A binder for the cell division protein BolA, from a Gammaproteobacteria bacterium, has to cover a chemically mixed surface. On one side, helices expose polar, charged and hydrophobic side chains close together. On the other, a strand and nearby loops offer backbone hydrogen-bonding groups and charges of both signs. Polar groups give up water when they are covered, so each contact has to be weighed against that cost.

The target sequence is: MEAEALKARLKSDLSAESVDVSLDGDRAAINVVAAVFEGLSRVKRQQMVYRYLNNEITSGAIHAVTISAKAPSER

The starting binder, a nanobody of 122 residues, is: QVQLQESGGGLVQAGGSLRLSCAASGSTSDIYQMGWYRQAPGKEREFVATIVGYVLTFYADSVKGRFTISRDNAKNTVYLQMNSLKPEDTAVYYCAVGLGDELSLRLEELYWGQGTQVTVSS

Backbone model:
Amino acid sequence: MEAEALKARLKSDLSAESVDVSLDGDRAAINVVAAVFEGLSRVKRQQMVYRYLNNEITSGAIHAVTISAKAPSER
Amino acid sequence: QVQLQESGGGLVQAGGSLRLSCAASGSTSDIYQMGWYRQAPGKEREFVATIVGYVLTFYADSVKGRFTISRDNAKNTVYLQMNSLKPEDTAVYYCAVGLGDELSLRLEELYWGQGTQVTVSS
């Protein structure tokens, strides 16, 4: 998976104000700011992002993932 | 430090089922993921399944559709239901936890139980 493609998909699907995707070897760091996260638990927000990485995690292409998912009011 | 205790292993015929349990104790407040790995003799420890929170699951391709990981909402206990067992599933199964806010499948970033033997006979 390409970082720019994942970034574009997250931004579109979540109507995100900002998305940053960093792929460093087998480690991914994803930062998303989107209004849809307002009022949602940390785990629920992360679940909304993890679904885009399922194949890479199960195949072993990615061995570590960090997700920061914030509402705009939490910046 | 978190401590993990596996149970539920044993000897079973091919096609049979087992349910493994792993109870976490000690410093459990930061548990982010709980999962299972296995190691057959002469092989490296390999990923089986992990659960993030209580609902988000990931499985190795070799066990999809046969194994189910779950976690009790009120307890720091993770379960692995293993159905349609094959001799190739024979291994020591290790419970593993990751702390903090990172999902990791890297062996050196996880905390480990002592293992429970699963033996599947033909």
């Amino acid at each position: 998976m390409e970082a720019e493609a994942l970034k574009a998909r997250l931004k579109s699907d979540l109507s995100a104000e900002s998305v940053d995707v960093s792929l460093d070897g087998d480690r991914a760091a994803i930062n998303v700011v989107a209004a849809v996260f307002e009022g949602l638990s940390r785990v629920k927000r992360q679940q909304m992002v993890y679904r885009y990485l399922n194949n890479e995690i199960t195949s072993g292409a990615i061995h570590a993932v960090t997700i920061s998912a914030k509402a705009p009011s939490e910046r | 430090q978190v401590q993990l205790q596996e149970s539920g292993g044993g000897l079973v015929q091919a096609g049979g089922s087992l349910r493994l349990s792993c109870a976490a104790s000690g410093s459990t407040s930061d548990i982010y993921q709980m999962g299972w790995y296995r190691q057959a003799p002469g092989k490296e420890r390999e990923f089986v399944a992990t659960i993030v929170g209580y609902v988000l699951t990931f499985y190795a391709d070799s066990v999809k559709g046969r194994f189910t990981i779950s976690r009790d909402n009120a307890k720091n206990t993770v379960y692995l239901q293993m159905n349609s067992l094959k001799p190739e599933d024979t291994a020591v199964y290790y419970c593993a936890v990751g702390l903090g806010d990172e999902l990791s499948l890297r062996l050196e970033e996880l905390y480990w139980g002592q293992g429970t033997q699963v033996t599947v006979s033909s």

Residues are numbered sequentially along each chain, without an antibody numbering scheme. Nothing here is measured: all structures and all effects on binding are a model's predictions.

At the start, the binder's Tyr32 in CDR1 and Leu56 and Phe58 in CDR2 lie against the helical face around the target's Tyr50. CDR3 pairs its backbone with the target's His63 and Val65 and forms salt bridges with the target's Asp26, Arg27 and Arg42. Each trial alters the best design so far and is compared with it.

The first trial puts serine in place of Arg106 in CDR3, and the predicted verdict on binding is unfavorable. Arginine forms a salt bridge with the target's Asp26 and rests against its His63, though it also sits near the like charge of its Arg27. The variant gives no reliable pose, but a short, neutral serine presumably cannot replace either favorable contact.

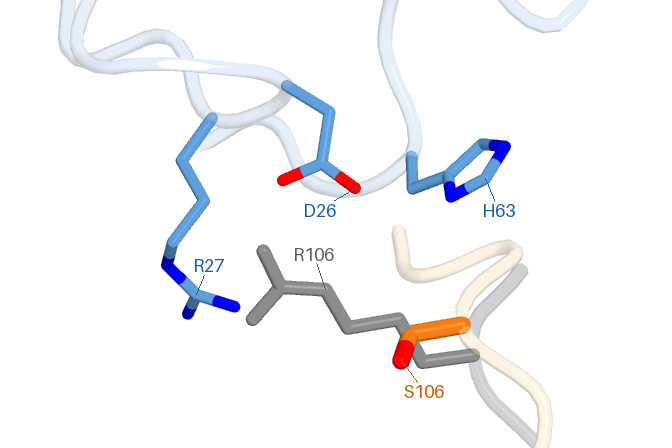
Serine in place of Arg106 beside the target's Asp26, Arg27 and His63, with the old side chain gray, the new one orange and target residues blue. Each close-up shows one of several predicted models, with close polar atoms joined by dashes; some don't hold up in repeat predictions, and the text doesn't count them.

With serine in place of Val55 in CDR2, the design is predicted to stand about level with the best design so far. Valine only grazes the target's Gln47, whereas serine hydrogen-bonds to it. The new bond may do little more than replace bonds to water, and valine stays.

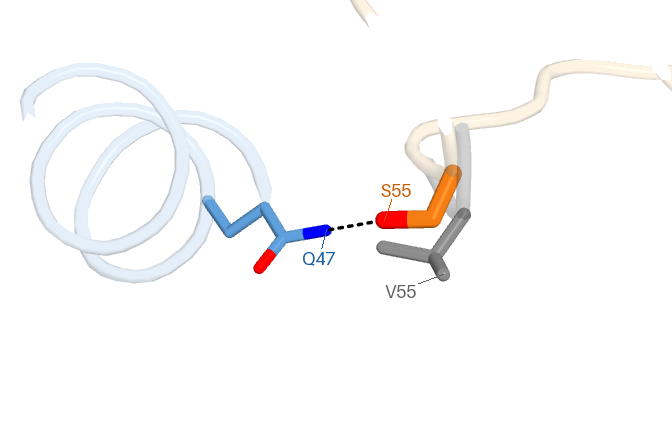
Serine in place of Val55, near the target's Gln47.

Given serine in place of Val55 together with tyrosine in place of Phe58, affinity is expected to fall. Phenylalanine lies against the target's Tyr50, Asn54 and Ile57, and tyrosine brings a hydroxyl to that partly hydrophobic patch. Since serine alone is neutral, the tyrosine or the combination may be responsible, but the pose is too uncertain to show how.

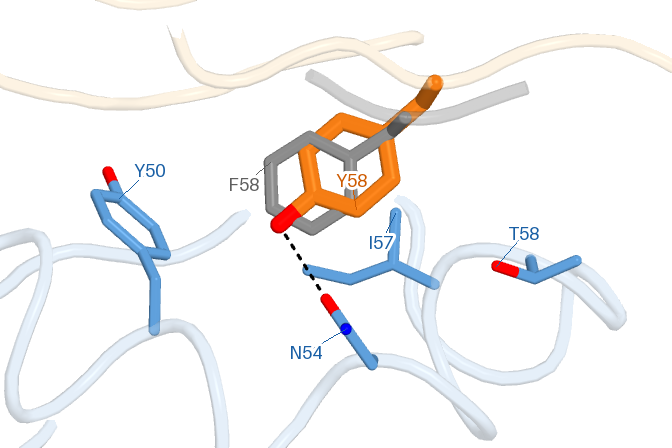
Tyrosine in place of Phe58, with the target's Tyr50, Asn54, Ile57 and Thr58.

Proline in place of Arg106 strongly destabilizes the modelled complex, and no dependable pose emerges. Like serine, proline cannot form the salt bridge to the target's Asp26. It also restricts the backbone directly after the binder's Leu105, which pairs with the target, and this may explain the larger penalty.

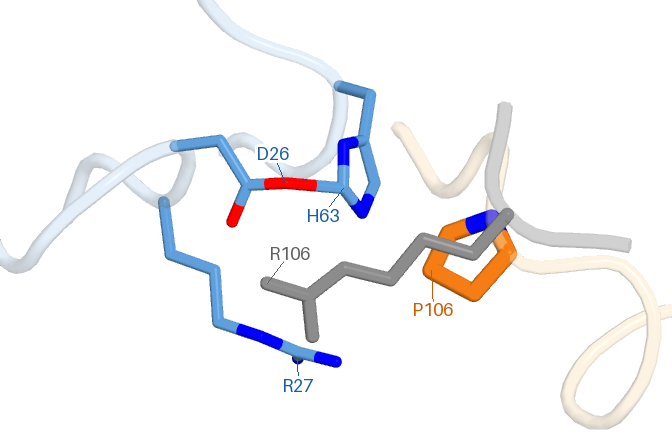
Proline in place of Arg106, near the target's Asp26, Arg27 and His63.

For tyrosine in place of Phe58 combined with valine in place of Glu102, the computed verdict is unfavorable. Glu102, in CDR3, forms a salt bridge with the target's Arg27 and touches its Ala64, and valine removes the charge. With both positions changed and the pose unresolved, the loss cannot be assigned to either.

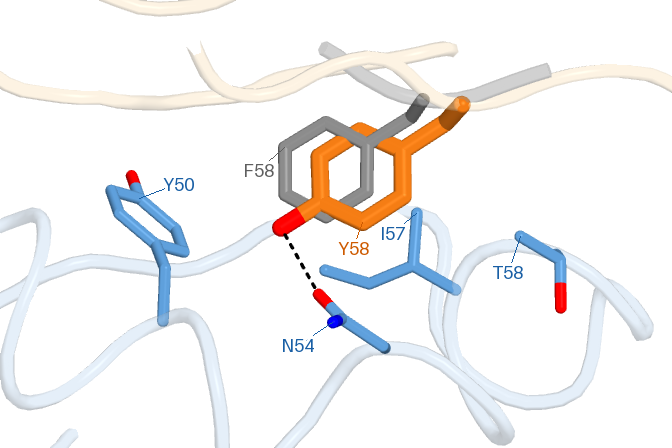
Tyrosine in place of Phe58, shown with the target's Tyr50, Asn54, Ile57 and Thr58.

Phenylalanine in place of Tyr59 in CDR2 leaves the design roughly level in predicted binding. Either ring only brushes the target's Thr58, so the hydroxyl seems to matter little. Tyrosine is retained.

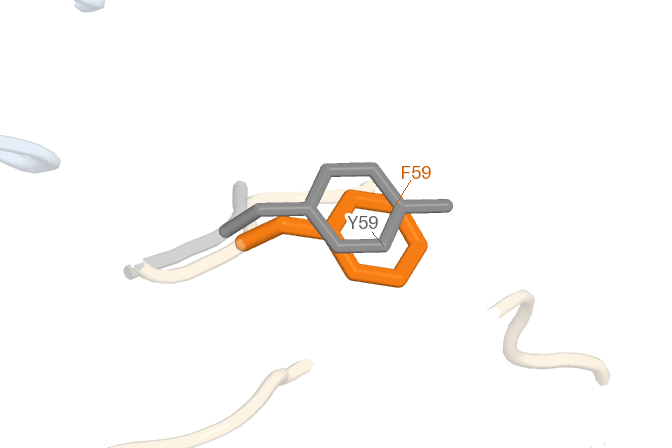
Phenylalanine in place of Tyr59, with no target residue near enough to draw.

With phenylalanine in place of Leu56 and aspartate in place of Ser104, predicted affinity decreases. Leucine sits against the target's Gln47 and Tyr50, while serine, in CDR3, lightly touches its His63 and Ala64. The pair adds bulk at one site and charge at the other, and the modelling settles on no pose that could separate their effects.

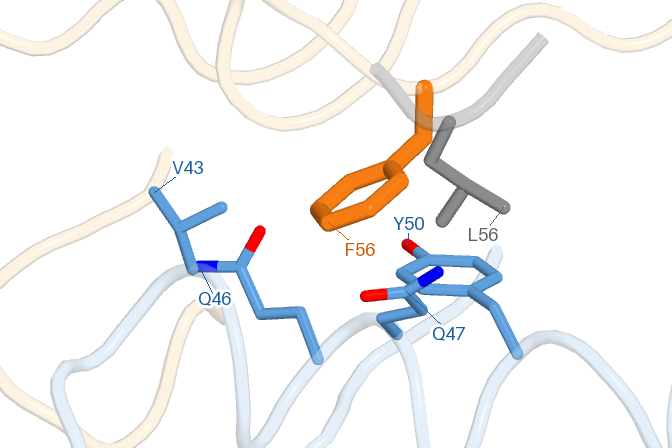
Phenylalanine in place of Leu56, among the target's Val43, Gln46, Gln47 and Tyr50.

Lysine in place of Tyr32 is predicted to destabilize the complex. Tyrosine packs against the target's Gln46 and hydrogen-bonds to both that residue and the target's Tyr50. The new pose is uncertain, but losing the ring and placing a positive charge near the target's Arg42 are plausible costs.

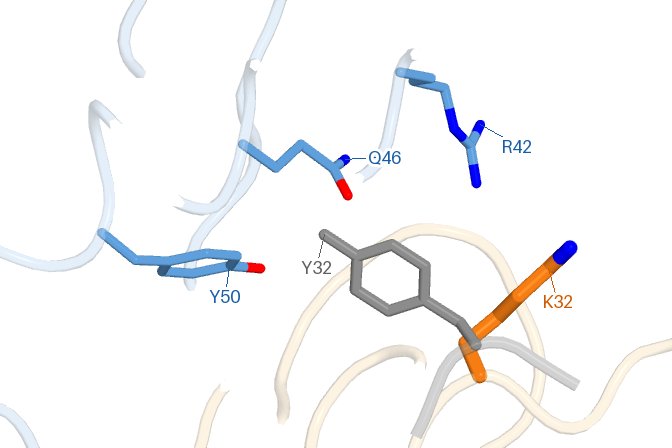
Lysine in place of Tyr32, near the target's Arg42, Gln46 and Tyr50.

For tryptophan in place of Tyr32, the modelled verdict is unfavorable, again without a trustworthy pose. Tryptophan is aromatic, but it is larger and lacks the hydroxyl. Taken with lysine, this suggests that the site suits tyrosine's particular size and shape.

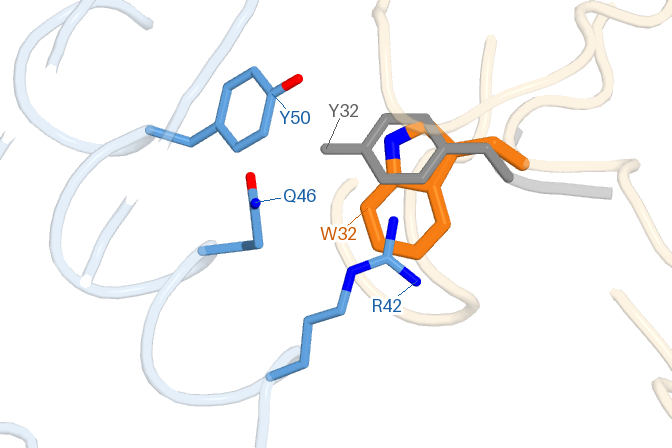
Tryptophan in place of Tyr32, near the target's Arg42, Gln46 and Tyr50.

Isoleucine in place of Leu105 puts predicted binding below that of the best design so far. Leucine lies against the target's His63, and their backbones share a hydrogen bond. Branching closer to the backbone might disturb this arrangement, although no firm pose is available to check.

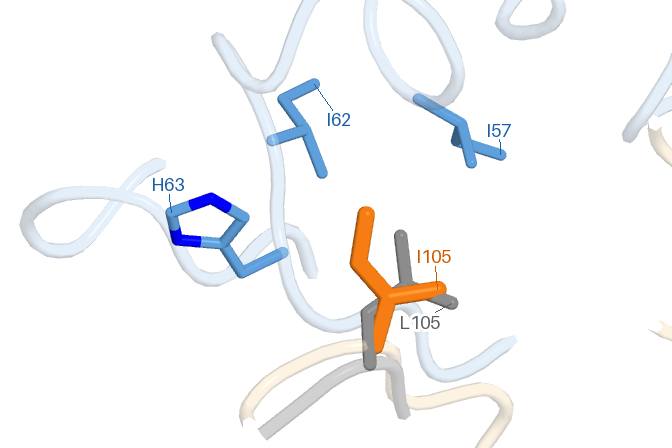
Isoleucine in place of Leu105, with the target's Ile57, Ile62 and His63.

Given leucine in place of Gly53 and lysine in place of Arg106, affinity is expected to increase. Glycine, in CDR2, has no steady contact, whereas leucine reaches the target's Val43 and Gln46. The binder's Tyr54 and Val55 also settle against the target's Val43 and Gln47, respectively, while its Glu102 leaves the target's Ala64. Lysine preserves arginine's contacts, including the salt bridge to the target's Asp26. The added packing is a plausible cause, but neither substitution is tested alone. Both are carried forward.

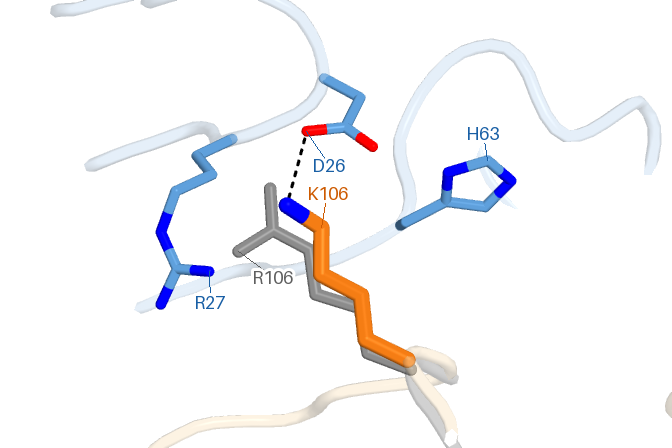
Lysine in place of Arg106, beside the target's Asp26, Arg27 and His63.

Tryptophan in place of Glu109 in CDR3 destabilizes the predicted complex. Glutamate forms a salt bridge with the target's Arg27, whereas tryptophan finds no lasting partner and the binder adopts a different pose. The charge pair probably helps to position the loop.

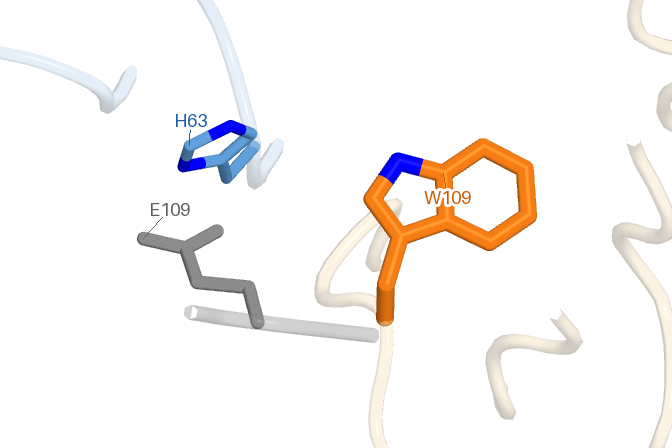
Tryptophan in place of Glu109, with the old binder laid onto the new pose and the target's His63 drawn.

For phenylalanine in place of Leu56, now on its own, the predicted verdict is strongly favorable. In this background leucine touches the target's Gln46, Gln47 and Tyr50; phenylalanine keeps the latter two and exchanges Gln46 for Arg51. A flat ring is well suited to lying against such aromatic and long side chains.

Nearby, the binder's Leu53 gains packing and a backbone hydrogen bond with the target's Gln47. The binder's Tyr32 gives up its hydrogen bonds and moves against the target's Val43, so those bonds appear dispensable here. Phe56 is kept. Its earlier showing may reflect either the accompanying aspartate or the different background.

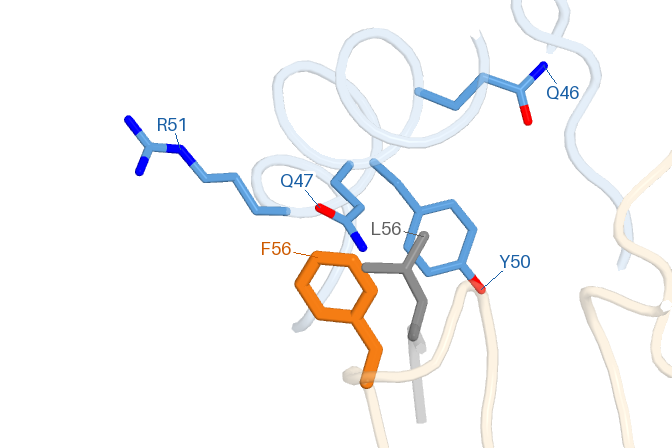
Phenylalanine in place of Leu56, with the target's Gln46, Gln47, Tyr50 and Arg51.

Tyrosine in place of Phe58, this time alone, is computed to be about level with the best design so far. The ring keeps its contacts with the target's Tyr50, Asn54 and Ile57 and adds a hydrogen bond to that asparagine. The bond perhaps only repays the cost of desolvation, and phenylalanine stays.

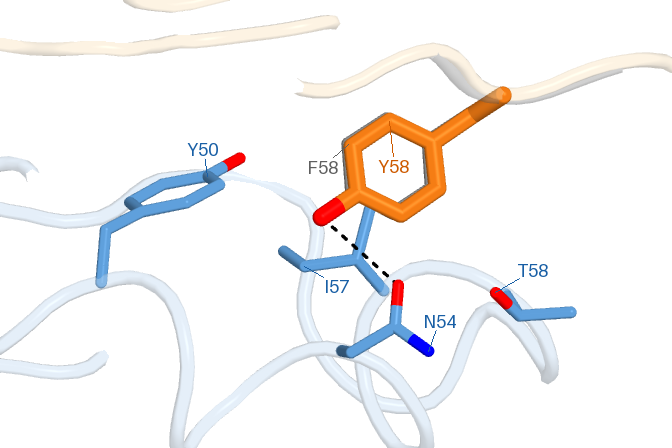
Tyrosine in place of Phe58, next to the target's Tyr50, Asn54, Ile57 and Thr58.

When serine in place of Val55 is tried again, predicted affinity drops sharply. Valine now packs against the target's Gln47, whereas serine merely skims its Val43. The binder's Leu53 also loses its hold on the target's Gln47, and its Tyr32 returns to the target's Gln46. A substitution that was neutral when valine hardly made contact seems costly once valine supports the surrounding packing.

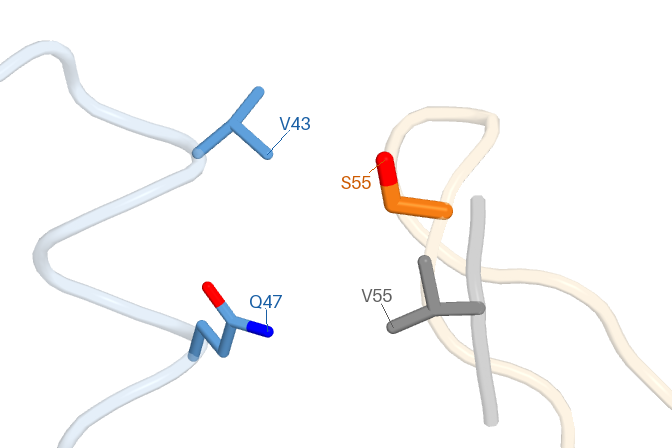
Serine in place of Val55, near the target's Val43 and Gln47.

Phenylalanine in place of Val52, with methionine in place of Leu103, greatly destabilizes the modelled complex. Both original residues touch the target's Tyr50, from CDR2 and CDR3 respectively. Phenylalanine still does, but methionine contacts the target's Ile67 instead, while keeping the backbone bond to its Val65. The binder's Phe58 loses the target's Tyr50 and Asn54 and meets its Thr58. The cluster around Tyr50 appears disrupted, though either substitution could be the cause.

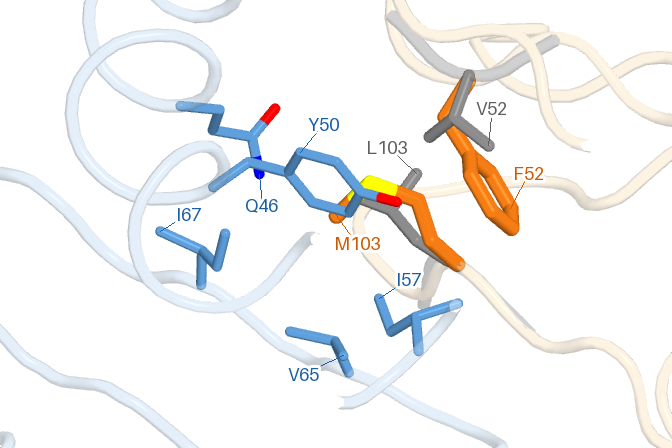
Phenylalanine in place of Val52 and methionine in place of Leu103, with the target's Gln46, Tyr50, Ile57, Val65 and Ile67.

For tryptophan in place of Phe58, the computed verdict is unfavorable. The indole still lies against the target's Tyr50 and Ile57, and trades packing on its Asn54 for a hydrogen bond. The binder's Leu53, however, loses its contacts with the target's Gln47. Since tyrosine is tolerated in this background, the larger ring probably shifts CDR2.

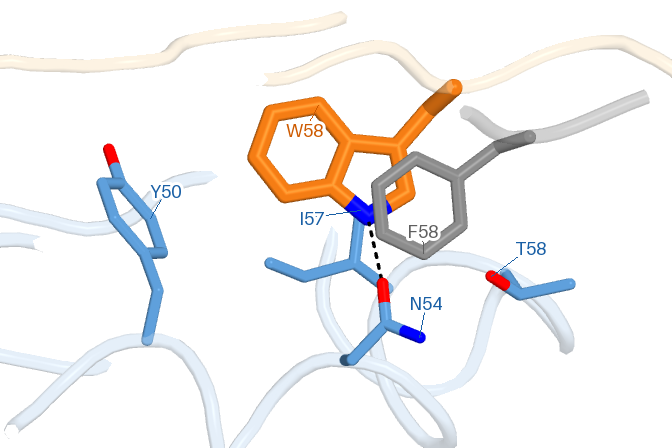
Tryptophan in place of Phe58, with the target's Tyr50, Asn54, Ile57 and Thr58.

Leucine in place of Asp101 in CDR3 lifts predicted binding above that of the best design so far. Aspartate forms a salt bridge with the target's Arg42, whereas leucine packs against its Gln46. The binder's Glu102 also loses its salt bridge to the target's Arg27. Salt bridges compete with water and can be worth little, so the nonpolar contact may outweigh these losses. Leucine is carried forward.

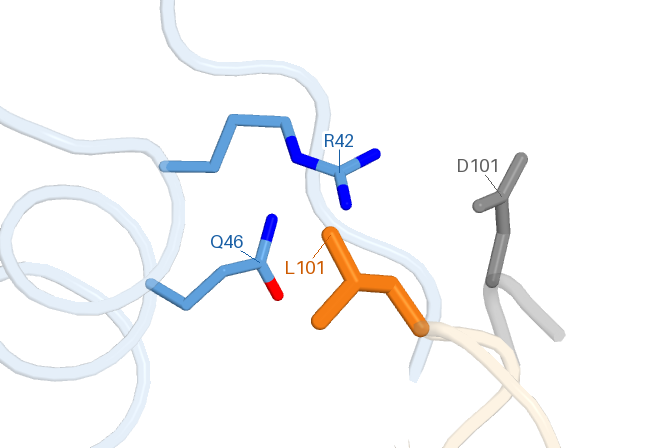
Leucine in place of Asp101, near the target's Arg42 and Gln46.

With tryptophan in place of Phe56, affinity is expected to fall steeply. Tryptophan still touches the target's Tyr50 and Arg51, but replaces packing on its Gln47 with a hydrogen bond to that residue's backbone. In CDR3, Leu103 gains contacts with the target's Ile57 and Val65, while Ser104 leaves the target's Ala64. The indole may be too large, although these contacts do not explain the size of the loss.

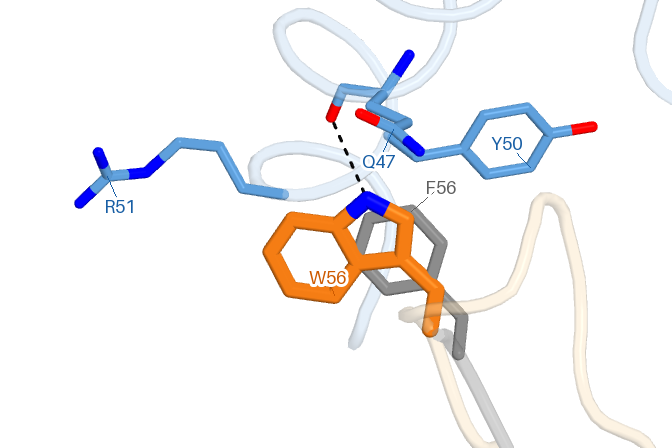
Tryptophan in place of Phe56, with the target's Gln47, Tyr50 and Arg51.

The best design overall carries Leu53, Phe56, Leu101 and Lys106. It is predicted to bind far better than the starting nanobody, and its interface is modelled with confidence.

Its sequence is: QVQLQESGGGLVQAGGSLRLSCAASGSTSDIYQMGWYRQAPGKEREFVATIVLYVFTFYADSVKGRFTISRDNAKNTVYLQMNSLKPEDTAVYYCAVGLGLELSLKLEELYWGQGTQVTVSS

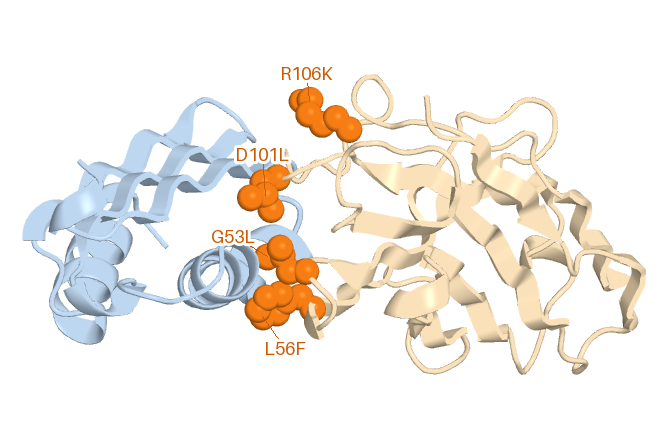
The whole final complex, with the target pale blue, the binder pale orange and the side chains that differ from the start as orange spheres.

The predictions favor a binder that covers the target's Val43, Gln46, Gln47 and Tyr50 with closely fitted nonpolar side chains. In the binder, this means phenylalanine at 56, phenylalanine or tyrosine at 58, tyrosine at 32, valine at 55 and leucine at 101, with leucine at 53 and the original Val52 and Leu103 supported by paired changes only. In CDR3, the favored designs keep the backbone bonds from Leu103 and Leu105 to the target's Val65 and His63, a long positive side chain at 106 for the target's Asp26, and glutamate at 109 for its Arg27.

The predictions weigh against tryptophan at binder positions 32, 56, 58 and 109, lysine at 32, isoleucine at 105, serine or proline at 106, and serine at 55 once its neighbors are packed. On this helical face, they reward fit more consistently than an added side-chain hydrogen bond.